# Nanobody edits against tubulin-specific chaperone A

The target is tubulin-specific chaperone A from Heterotrichida.

Target sequence: MDIIYKMEADNKRQLKIKSGVVKRITREHDSYQKEIQKDKDRIEKLRDNNGGEHAIRKQEEVLQETIQMIPNTKKRLQDALEDLCNFMKENDTDQEMISSEEWAESNRIVEQAREVFF

Starting nanobody, numbered sequentially along the chain: QVQLVESGGGSVQAGGSLRLSCAASGTGFRLLTMGWFRQAPGKEREGVAALFADSGKTYYADSVKGRFTVSLDNAKNTVYLQMNSLKPEDTALYYCAAMIMRPGSGGSYYNSLYWGQGTQVTVSA

A model of the two together, with the target as the first chain:
């Protein structure tokens, strides 16, 4: 009895951990995309106001540093998303798991992550 | 029991065209997203193009924009990748991927990620 109870709690904990990783990486990607857009807007404003060539070049270096973070973030997401989806598939007949809030949240996280994964 | 079946790969000379297709076979699922990835030897797998079945939105990698077109036939659950103006750099193993919603026990659901086996595209100079 106690062993079965601990195994069920461990599975919900693992689900929450795996979906948390996916959620965090999705948020990181969104943050980088927002920063990229802000950097592009700043560069355009500098050009519109005849900003110095040095200032524009410096800001373009910052933009490129942020862009370079995207491939690593997508690779990390691929690994995390596959791990989460495989875990959910392995547990898709466990009534306590599939009826849990952790399960419902994990589905929402997976659906949001596909915008980044693809 | 969903399977992704890819076809259309092969060898062409630079400047040529190929059309890949990927059919999702099976029943009892809802297609959310289908897309194409590729992996060249010694490189990591990268996204090429995708279509979101629920919104109609498309995505293309910068390296293929204007040359590749993704489309979906909802009636056949089949995604196509039209590849024009092919370059030697497009040589890779191309994989289809799909995000699919499946019913689970007790009226629940879960989302699953499926991969095809891959189809080789070789573009010679």
């Amino acid at each position: 009895m106690d062993i079965i109870y601990k195994m069920e709690a461990d599975n919900k904990r693992q689900l929450k951990i795996k979906s948390g990783v996916v959620k965090r990486i999705t948020r990181e990607h969104d943050s980088y995309q927002k920063e990229i857009q802000k950097d592009k807007d700043r560069i355009e404003k500098l050009r519109d106001n005849n900003g110095g060539e040095h200032a524009i070049r410096k800001q373009e270096e910052v933009l490129q540093e942020t862009i370079q973070m995207i491939p690593n973030t997508k690779k990390r997401l691929q690994d995390a998303l596959e791990d989460l989806c495989n875990f959910m598939k392995e547990n898709d007949t466990d009534q306590e798991m599939i009826s849990s809030e952790e399960w419902a949240e994990s589905n929402r996280i997976v659906e949001q992550a596909r915008e980044v994964f693809f | 029991q969903v399977q992704l079946v890819e076809s259309g790969g092969g060898s062409v000379q630079a400047g040529g065209s190929l059309r890949l297709s990927c059919a999702a076979s099976g029943t009892g699922f809802r297609l959310l997203t289908m897309g194409w990835f590729r992996q060249a030897p010694g490189k990591e797998r990268e996204g090429v193009a995708a279509l979101f079945a629920d919104s109609g939105k498309t995505y293309y990698a910068d390296s293929v924009k204007g040359r590749f077109t993704v489309s979906l036939d909802n009636a056949k659950n089949t995604v196509y990748l039209q590849m024009n103006s092919l370059k030697p750099e497009d040589t890779a193993l191309y994989y289809c991927a799909a995000m699919i919603m499946r019913p689970g026990s007790g009226g629940s659901y879960y989302n699953s990620l499926y991969w095809g086996q891959g189809t080789q595209v070789t573009v010679s100079a």

All structures and effects on binding here are a model's predictions, presumably reasonable but not measured.

## Design 1: alanine 50 to proline, aspartate 54 to leucine

Both edits fall in the nanobody's CDR2, where Ala50 packs against target Phe118 and Asp54 forms a salt bridge with target Arg114. Predicted affinity decreases sharply from the starting design, which remains the incumbent. The model cannot place the variant with confidence. Leucine cannot make the salt bridge and proline may distort the backbone, so either could be responsible.

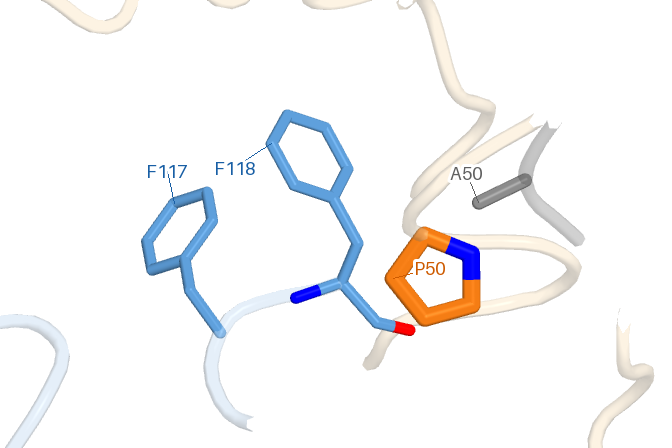
Alanine 50 to proline, overlaid on the earlier pose, with the old side chain gray, the new one orange and target Phe117 and Phe118 blue. Here and below, any dashes link polar atoms that lie close in one sampled model; a bond that most other predictions lack is treated as absent in the text.

## Design 2: alanine 98 to lysine

Ala98, in CDR3, just grazes target Phe118. The variant is predicted to bind far worse than the incumbent. It has no reliable pose, but a long, charged side chain probably does not fit where a methyl group sat.

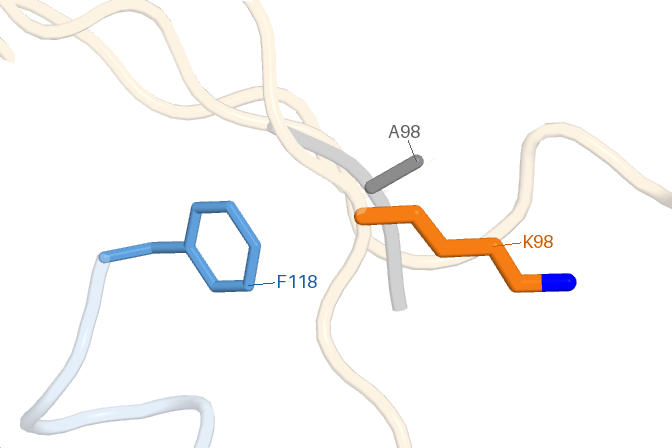
Alanine 98 to lysine, overlaid on the earlier pose near target Phe118.

## Design 3: glycine 35 to valine, tyrosine 110 to glutamine

Gly35 in CDR1 brushes target Phe118, while Tyr110 in CDR3 packs against target Asp92 and Trp103 and hydrogen-bonds to the aspartate. The pair comes out far behind in the prediction. With no dependable pose, crowding by valine and loss of the aromatic ring are both plausible causes.

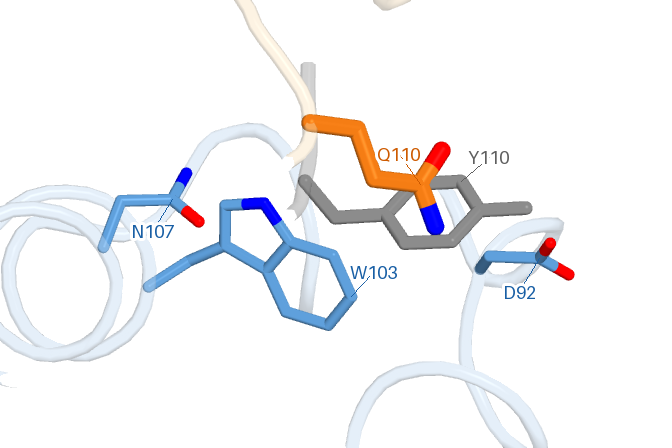
Tyrosine 110 to glutamine, overlaid on the earlier pose beside target Asp92, Trp103 and Asn107.

## Design 4: methionine 34 to alanine, tyrosine 110 to glutamine

The same Tyr110 edit now accompanies one at CDR1's Met34, which has only marginal contact with target Phe118. Predicted affinity drops steeply, and the placement is again uncertain. The shared glutamine is a natural suspect, though shortening Met34 could also disturb the nanobody's core.

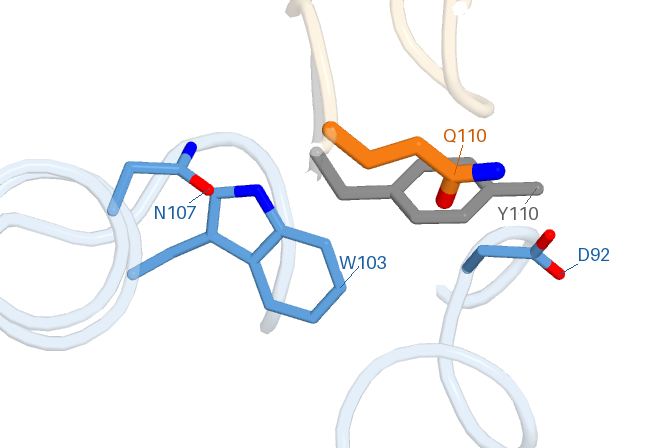
Tyrosine 110 to glutamine, superimposed on the earlier pose with target Asp92, Trp103 and Asn107.

## Design 5: tyrosine 109 to arginine

Tyr109 in CDR3 makes backbone hydrogen bonds to target Trp103 and Asn107, packs on Asn107 and hydrogen-bonds to Glu111. Predicted affinity increases, making this the new incumbent. Arg109 itself only skims Trp103 and Asn107, but binder Ser108 gains a hydrogen bond to the backbone of target Ile98, and Ser105 packs on target Thr93. Removing the ring may let the loop settle differently.

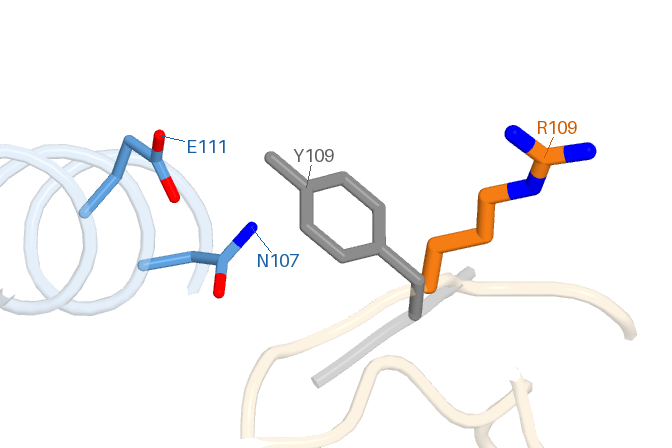
Tyrosine 109 to arginine, with target Asn107 and Glu111.

## Design 6: arginine 102 to serine, leucine 113 to tyrosine

Within CDR3, Arg102 scarcely reaches target Asp92, whereas Leu113 packs against target Glu82, Cys85 and Phe117 and makes a backbone hydrogen bond to Lys89. This design is predicted to bind much worse. No trustworthy pose emerges. Tyrosine may be too large for the leucine's niche, although the serine could contribute.

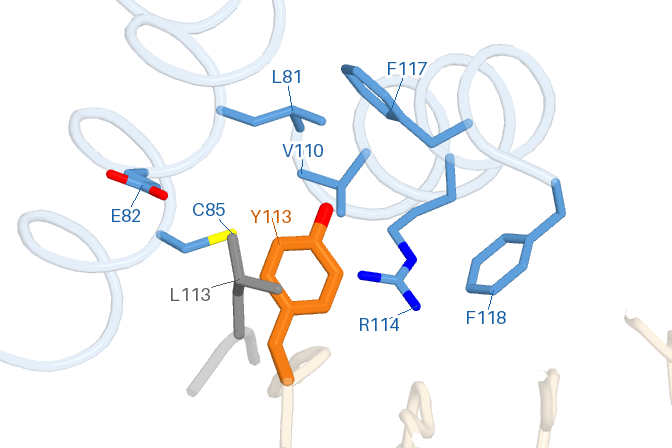
Leucine 113 to tyrosine, among target Leu81, Glu82, Cys85, Val110, Arg114, Phe117 and Phe118.

## Design 7: alanine 97 to arginine

Ala97, at the base of CDR3, packs against target Phe118. The edit brings a large decrease in predicted affinity. Arginine forms a salt bridge with target Glu82 and packs on Phe117, but binder Thr33, Phe52 and Met99 all lose their packing on Phe118. The new ion pair apparently cannot pay for disrupting that pocket.

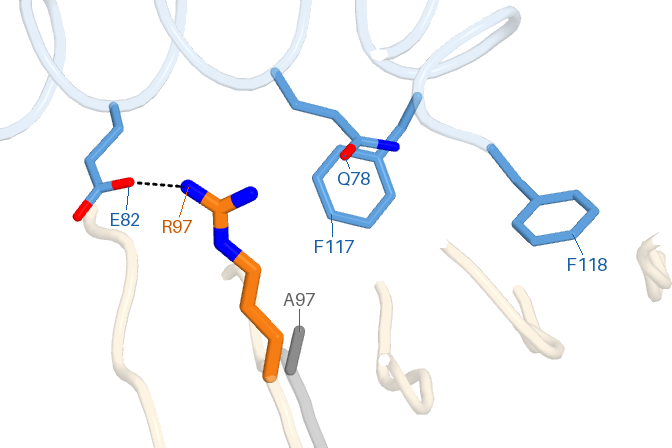
Alanine 97 to arginine, with target Gln78, Glu82, Phe117 and Phe118.

## Design 8: tyrosine 59 to leucine, serine 112 to alanine

Tyr59 in CDR2 lightly touches target Glu115, as Ser112 in CDR3 does target Lys89. Predicted affinity is essentially unchanged, and the incumbent stays. Both replacements remain peripheral, with leucine also grazing Phe118, so little seems to depend on them.

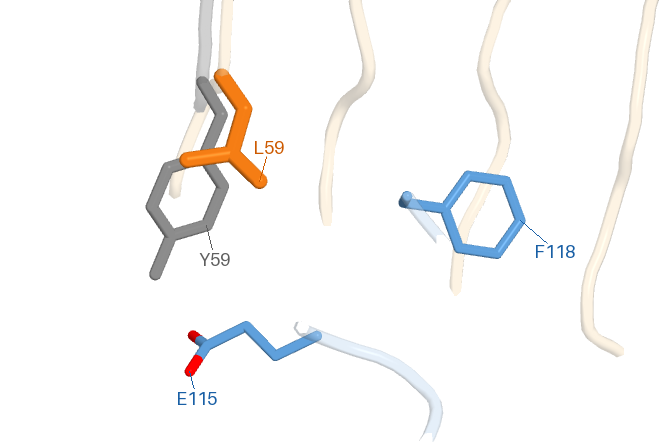
Tyrosine 59 to leucine, near target Glu115 and Phe118.

## Design 9: threonine 33 to tyrosine, tyrosine 114 to tryptophan

CDR1's Thr33 hydrogen-bonds to target Arg114 and packs on Phe118, and CDR3's Tyr114 rests on target Lys89. The prediction puts this variant far behind. Tryptophan keeps the lysine contact. Tyr33 packs on target Arg114, Phe117 and Phe118 but lacks the hydrogen bond, and binder Phe52 and Ala97 lose Phe118. Crowding of that pocket is a likely cause, though the edits are not separated.

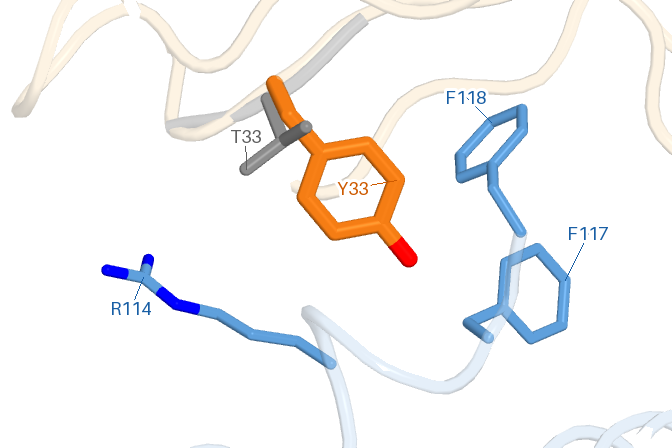
Threonine 33 to tyrosine, with target Arg114, Phe117 and Phe118.

## Design 10: glycine 106 to proline

Gly106 in CDR3 makes glancing contact with target Gln95 and Ile98. The variant comes out level in the prediction and is not kept. Proline has no steady target contact, and binder Ser105 and Ser108 lose the contacts gained in design 5. Those contacts are therefore probably not the whole explanation for that improvement.

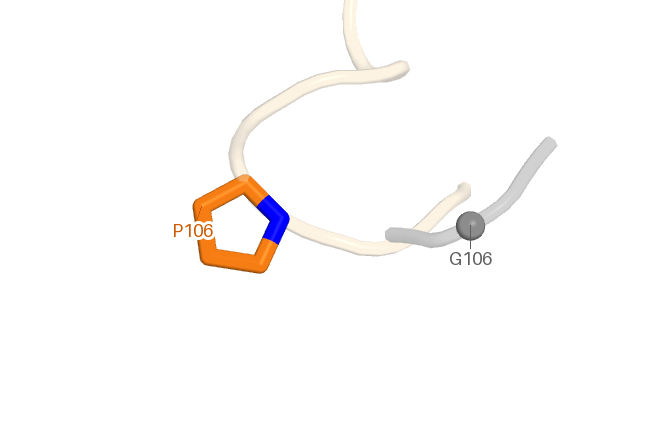
Glycine 106 to proline, with the old binder overlaid on the new pose and no target residue close enough to draw.

## Design 11: glycine 104 to leucine, asparagine 111 to tyrosine

In CDR3, Gly104 barely reaches target Asp92 and Ile98, while Asn111 hydrogen-bonds to target Glu111 and, through its backbone, to Asn107. The pair is predicted to bind better and becomes the incumbent, retaining Arg109. Leu104 packs against target Asp92, Ile98 and Trp103. Tyr111 lies across target Asn107, Val110 and Glu111 and still hydrogen-bonds to the glutamate. Both plausibly bury more nonpolar surface, but their shares of the gain are unknown.

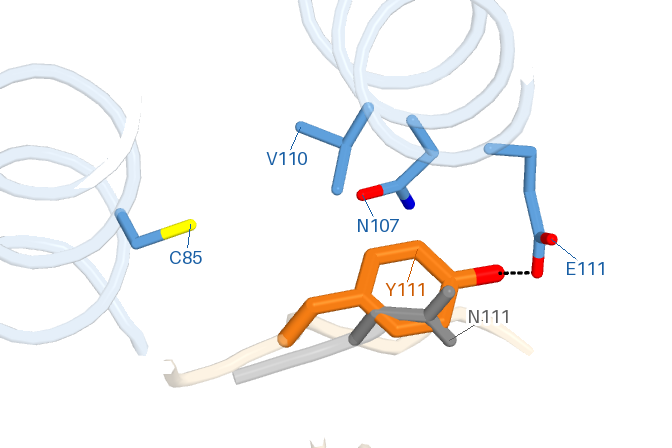
Asparagine 111 to tyrosine, with target Cys85, Asn107, Val110 and Glu111.

## Design 12: arginine 109 to serine

In the new incumbent, Arg109 hydrogen-bonds through its backbone to target Trp103 and Asn107. Predicted affinity holds steady, and arginine stays. Serine makes the same bonds, suggesting that the earlier gain owed more to removing tyrosine than to adding a charge.

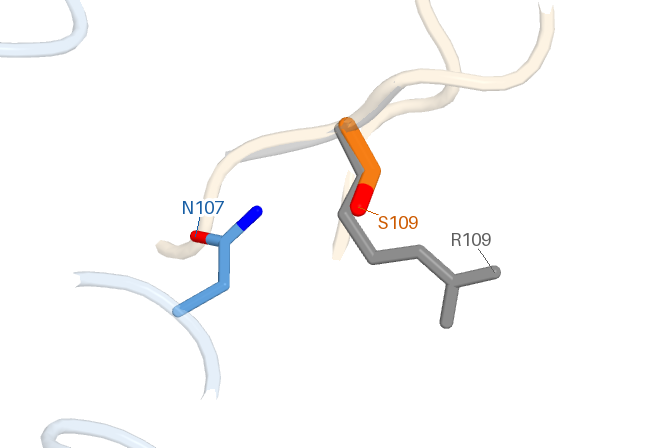
Arginine 109 to serine, beside target Asn107.

## Design 13: serine 108 to isoleucine, tyrosine 110 to tryptophan

Ser108 packs on target Ile98 and hydrogen-bonds to its backbone and to Trp103, while Tyr110 now packs on target Lys89 and Asp92. Together the edits greatly decrease predicted affinity. Trp110 additionally reaches target Met88 and Trp103, but Ile108 loses the hydrogen bonds and only brushes Ile98. The missing hydroxyl, the larger ring or both may unsettle CDR3.

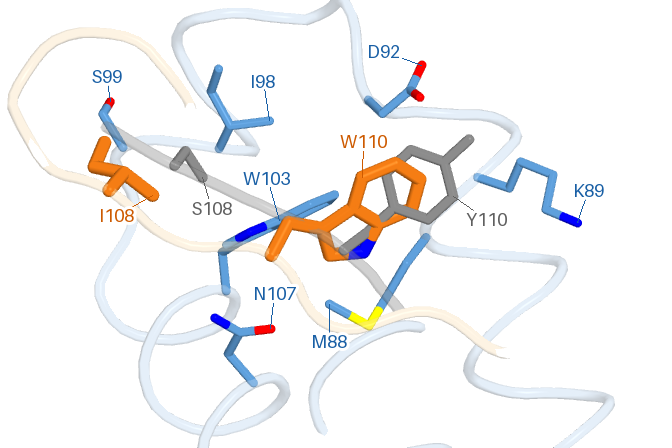
Serine 108 to isoleucine and tyrosine 110 to tryptophan, with target Met88, Lys89, Asp92, Ile98, Ser99, Trp103 and Asn107.

## Design 14: alanine 50 to isoleucine

Ala50 still packs against target Phe118. The variant is predicted to bind about as well as the incumbent, which stays. Isoleucine keeps that contact, while binder Ala97 loses Phe118 and Lys57 loses its salt bridge to target Glu115. Extra bulk seems tolerable here without offering a net benefit.

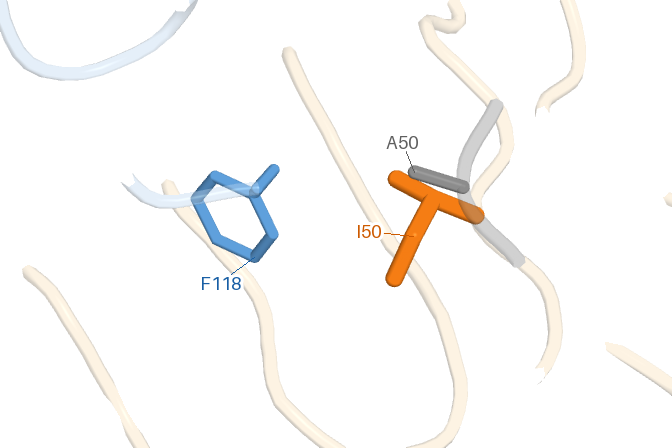
Alanine 50 to isoleucine, against target Phe118.

## Design 15: aspartate 54 to isoleucine, arginine 109 to asparagine

Asp54 pairs with target Arg114, though it also lies near the like-charged Glu111, and Arg109 bonds through its backbone to target Trp103 and Asn107. This design comes out behind in the prediction. Asn109 keeps those bonds and adds one to Asn107. Ile54 has no stable target contact, and binder Leu32 loses its backbone bond to Arg114. Since position 109 tolerates serine, the lost salt bridge is the likelier cause.

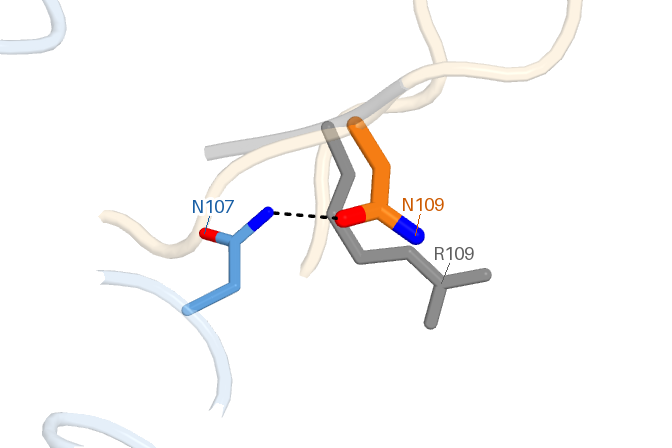
Arginine 109 to asparagine, beside target Asn107.

## Design 16: leucine 32 to tryptophan, tyrosine 111 to asparagine

CDR1's Leu32 packs on target Arg114 and bonds to it through the backbone, while Tyr111 covers target Asn107, Val110 and Glu111. Predicted affinity falls a long way. Trp32 keeps the Arg114 contacts and adds packing on Glu111, whereas the restored Asn111 only grazes target Cys85, Asn107 and Val110. This fits an important role for the tyrosine, although tryptophan may carry its own cost.

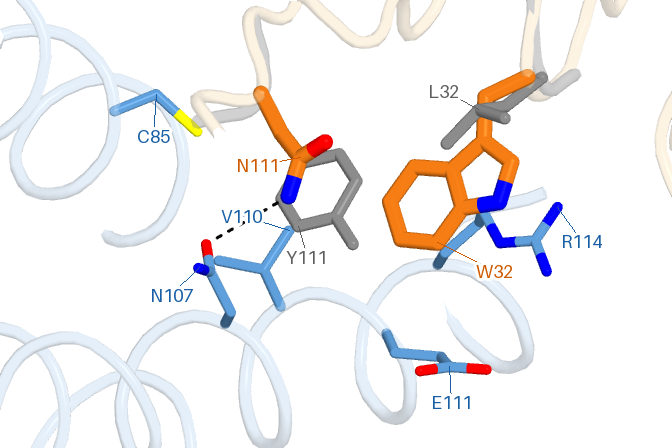
Leucine 32 to tryptophan and tyrosine 111 to asparagine, with target Cys85, Asn107, Val110, Glu111 and Arg114.

## Design 17: leucine 32 to glutamine, serine 105 to histidine

Leu32 sits against target Arg114, and Ser105 in CDR3 hydrogen-bonds to target Gln95. The prediction shows no real change, so neither edit is kept. Gln32 preserves both the packing and the backbone bond, while His105 merely brushes target Gln95 and Ile98. Neither original side chain appears essential.

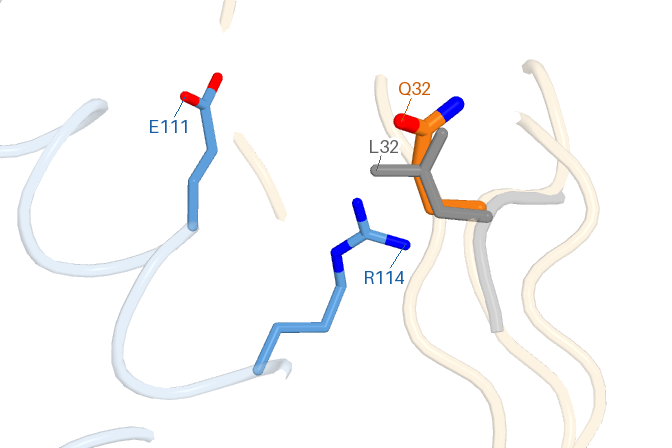
Leucine 32 to glutamine, with target Glu111 and Arg114.

## Design 18: leucine 104 to phenylalanine

Leu104 packs against target Asp92, Ile98 and Trp103. With phenylalanine, the nanobody is predicted to bind worse. The ring keeps only the packing on Asp92, suggesting that a branched aliphatic side chain fits this patch better than a flat aromatic one.

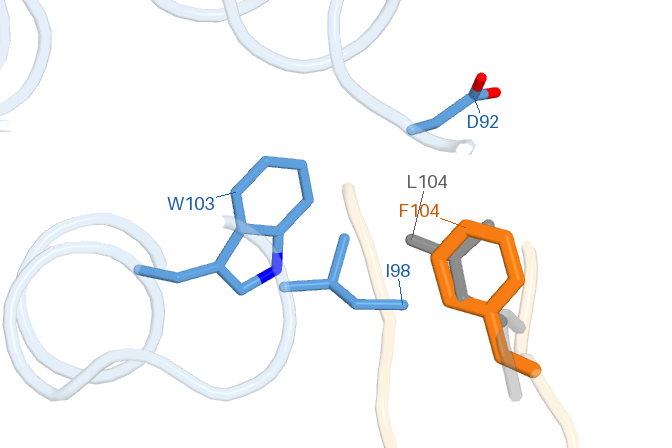
Leucine 104 to phenylalanine, with target Asp92, Ile98 and Trp103.

## What the predictions favor

The best overall is design 11, which carries glycine 104 to leucine, tyrosine 109 to arginine and asparagine 111 to tyrosine. It is predicted to bind far better than the start, with a confidently modelled interface.

Its sequence: QVQLVESGGGSVQAGGSLRLSCAASGTGFRLLTMGWFRQAPGKEREGVAALFADSGKTYYADSVKGRFTVSLDNAKNTVYLQMNSLKPEDTALYYCAAMIMRPLSGGSRYYSLYWGQGTQVTVSA

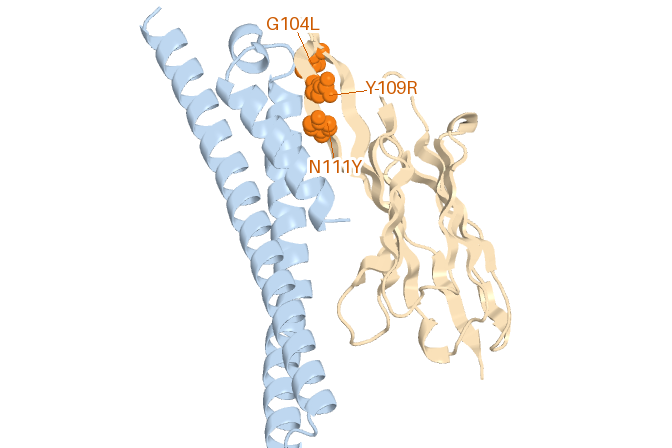
The final complex, with the target pale blue, the nanobody pale orange and the side chains that differ from the start as orange spheres.

The predictions favor a snug, largely nonpolar enclosure for target Phe117 and Phe118, built from binder Thr33, Phe37, Ala50, Phe52, Ala97, Met99, Leu113 and Trp115. Position 50 accepts isoleucine, but long, charged side chains at 97 or 98 are costly in the model. Designs that enlarge 33, 35 or 113 also fare badly, though each includes another edit. Target Arg114 appears to want polar partners, namely Thr33, Asp54 and the backbone of residue 32.

Along CDR3, the predictions favor leucine over phenylalanine at 104, against target Ile98 and Trp103, and tyrosine at 111, over target Val110 and Glu111. Position 109 binds through its backbone, with arginine preferred to tyrosine and serine doing about as well as arginine. Ser108 and Tyr110 are best retained on the evidence of paired edits, while binder positions 59, 105, 106 and 112 look more forgiving. Above all, avoid buying a new contact at the expense of the packing around target Phe118.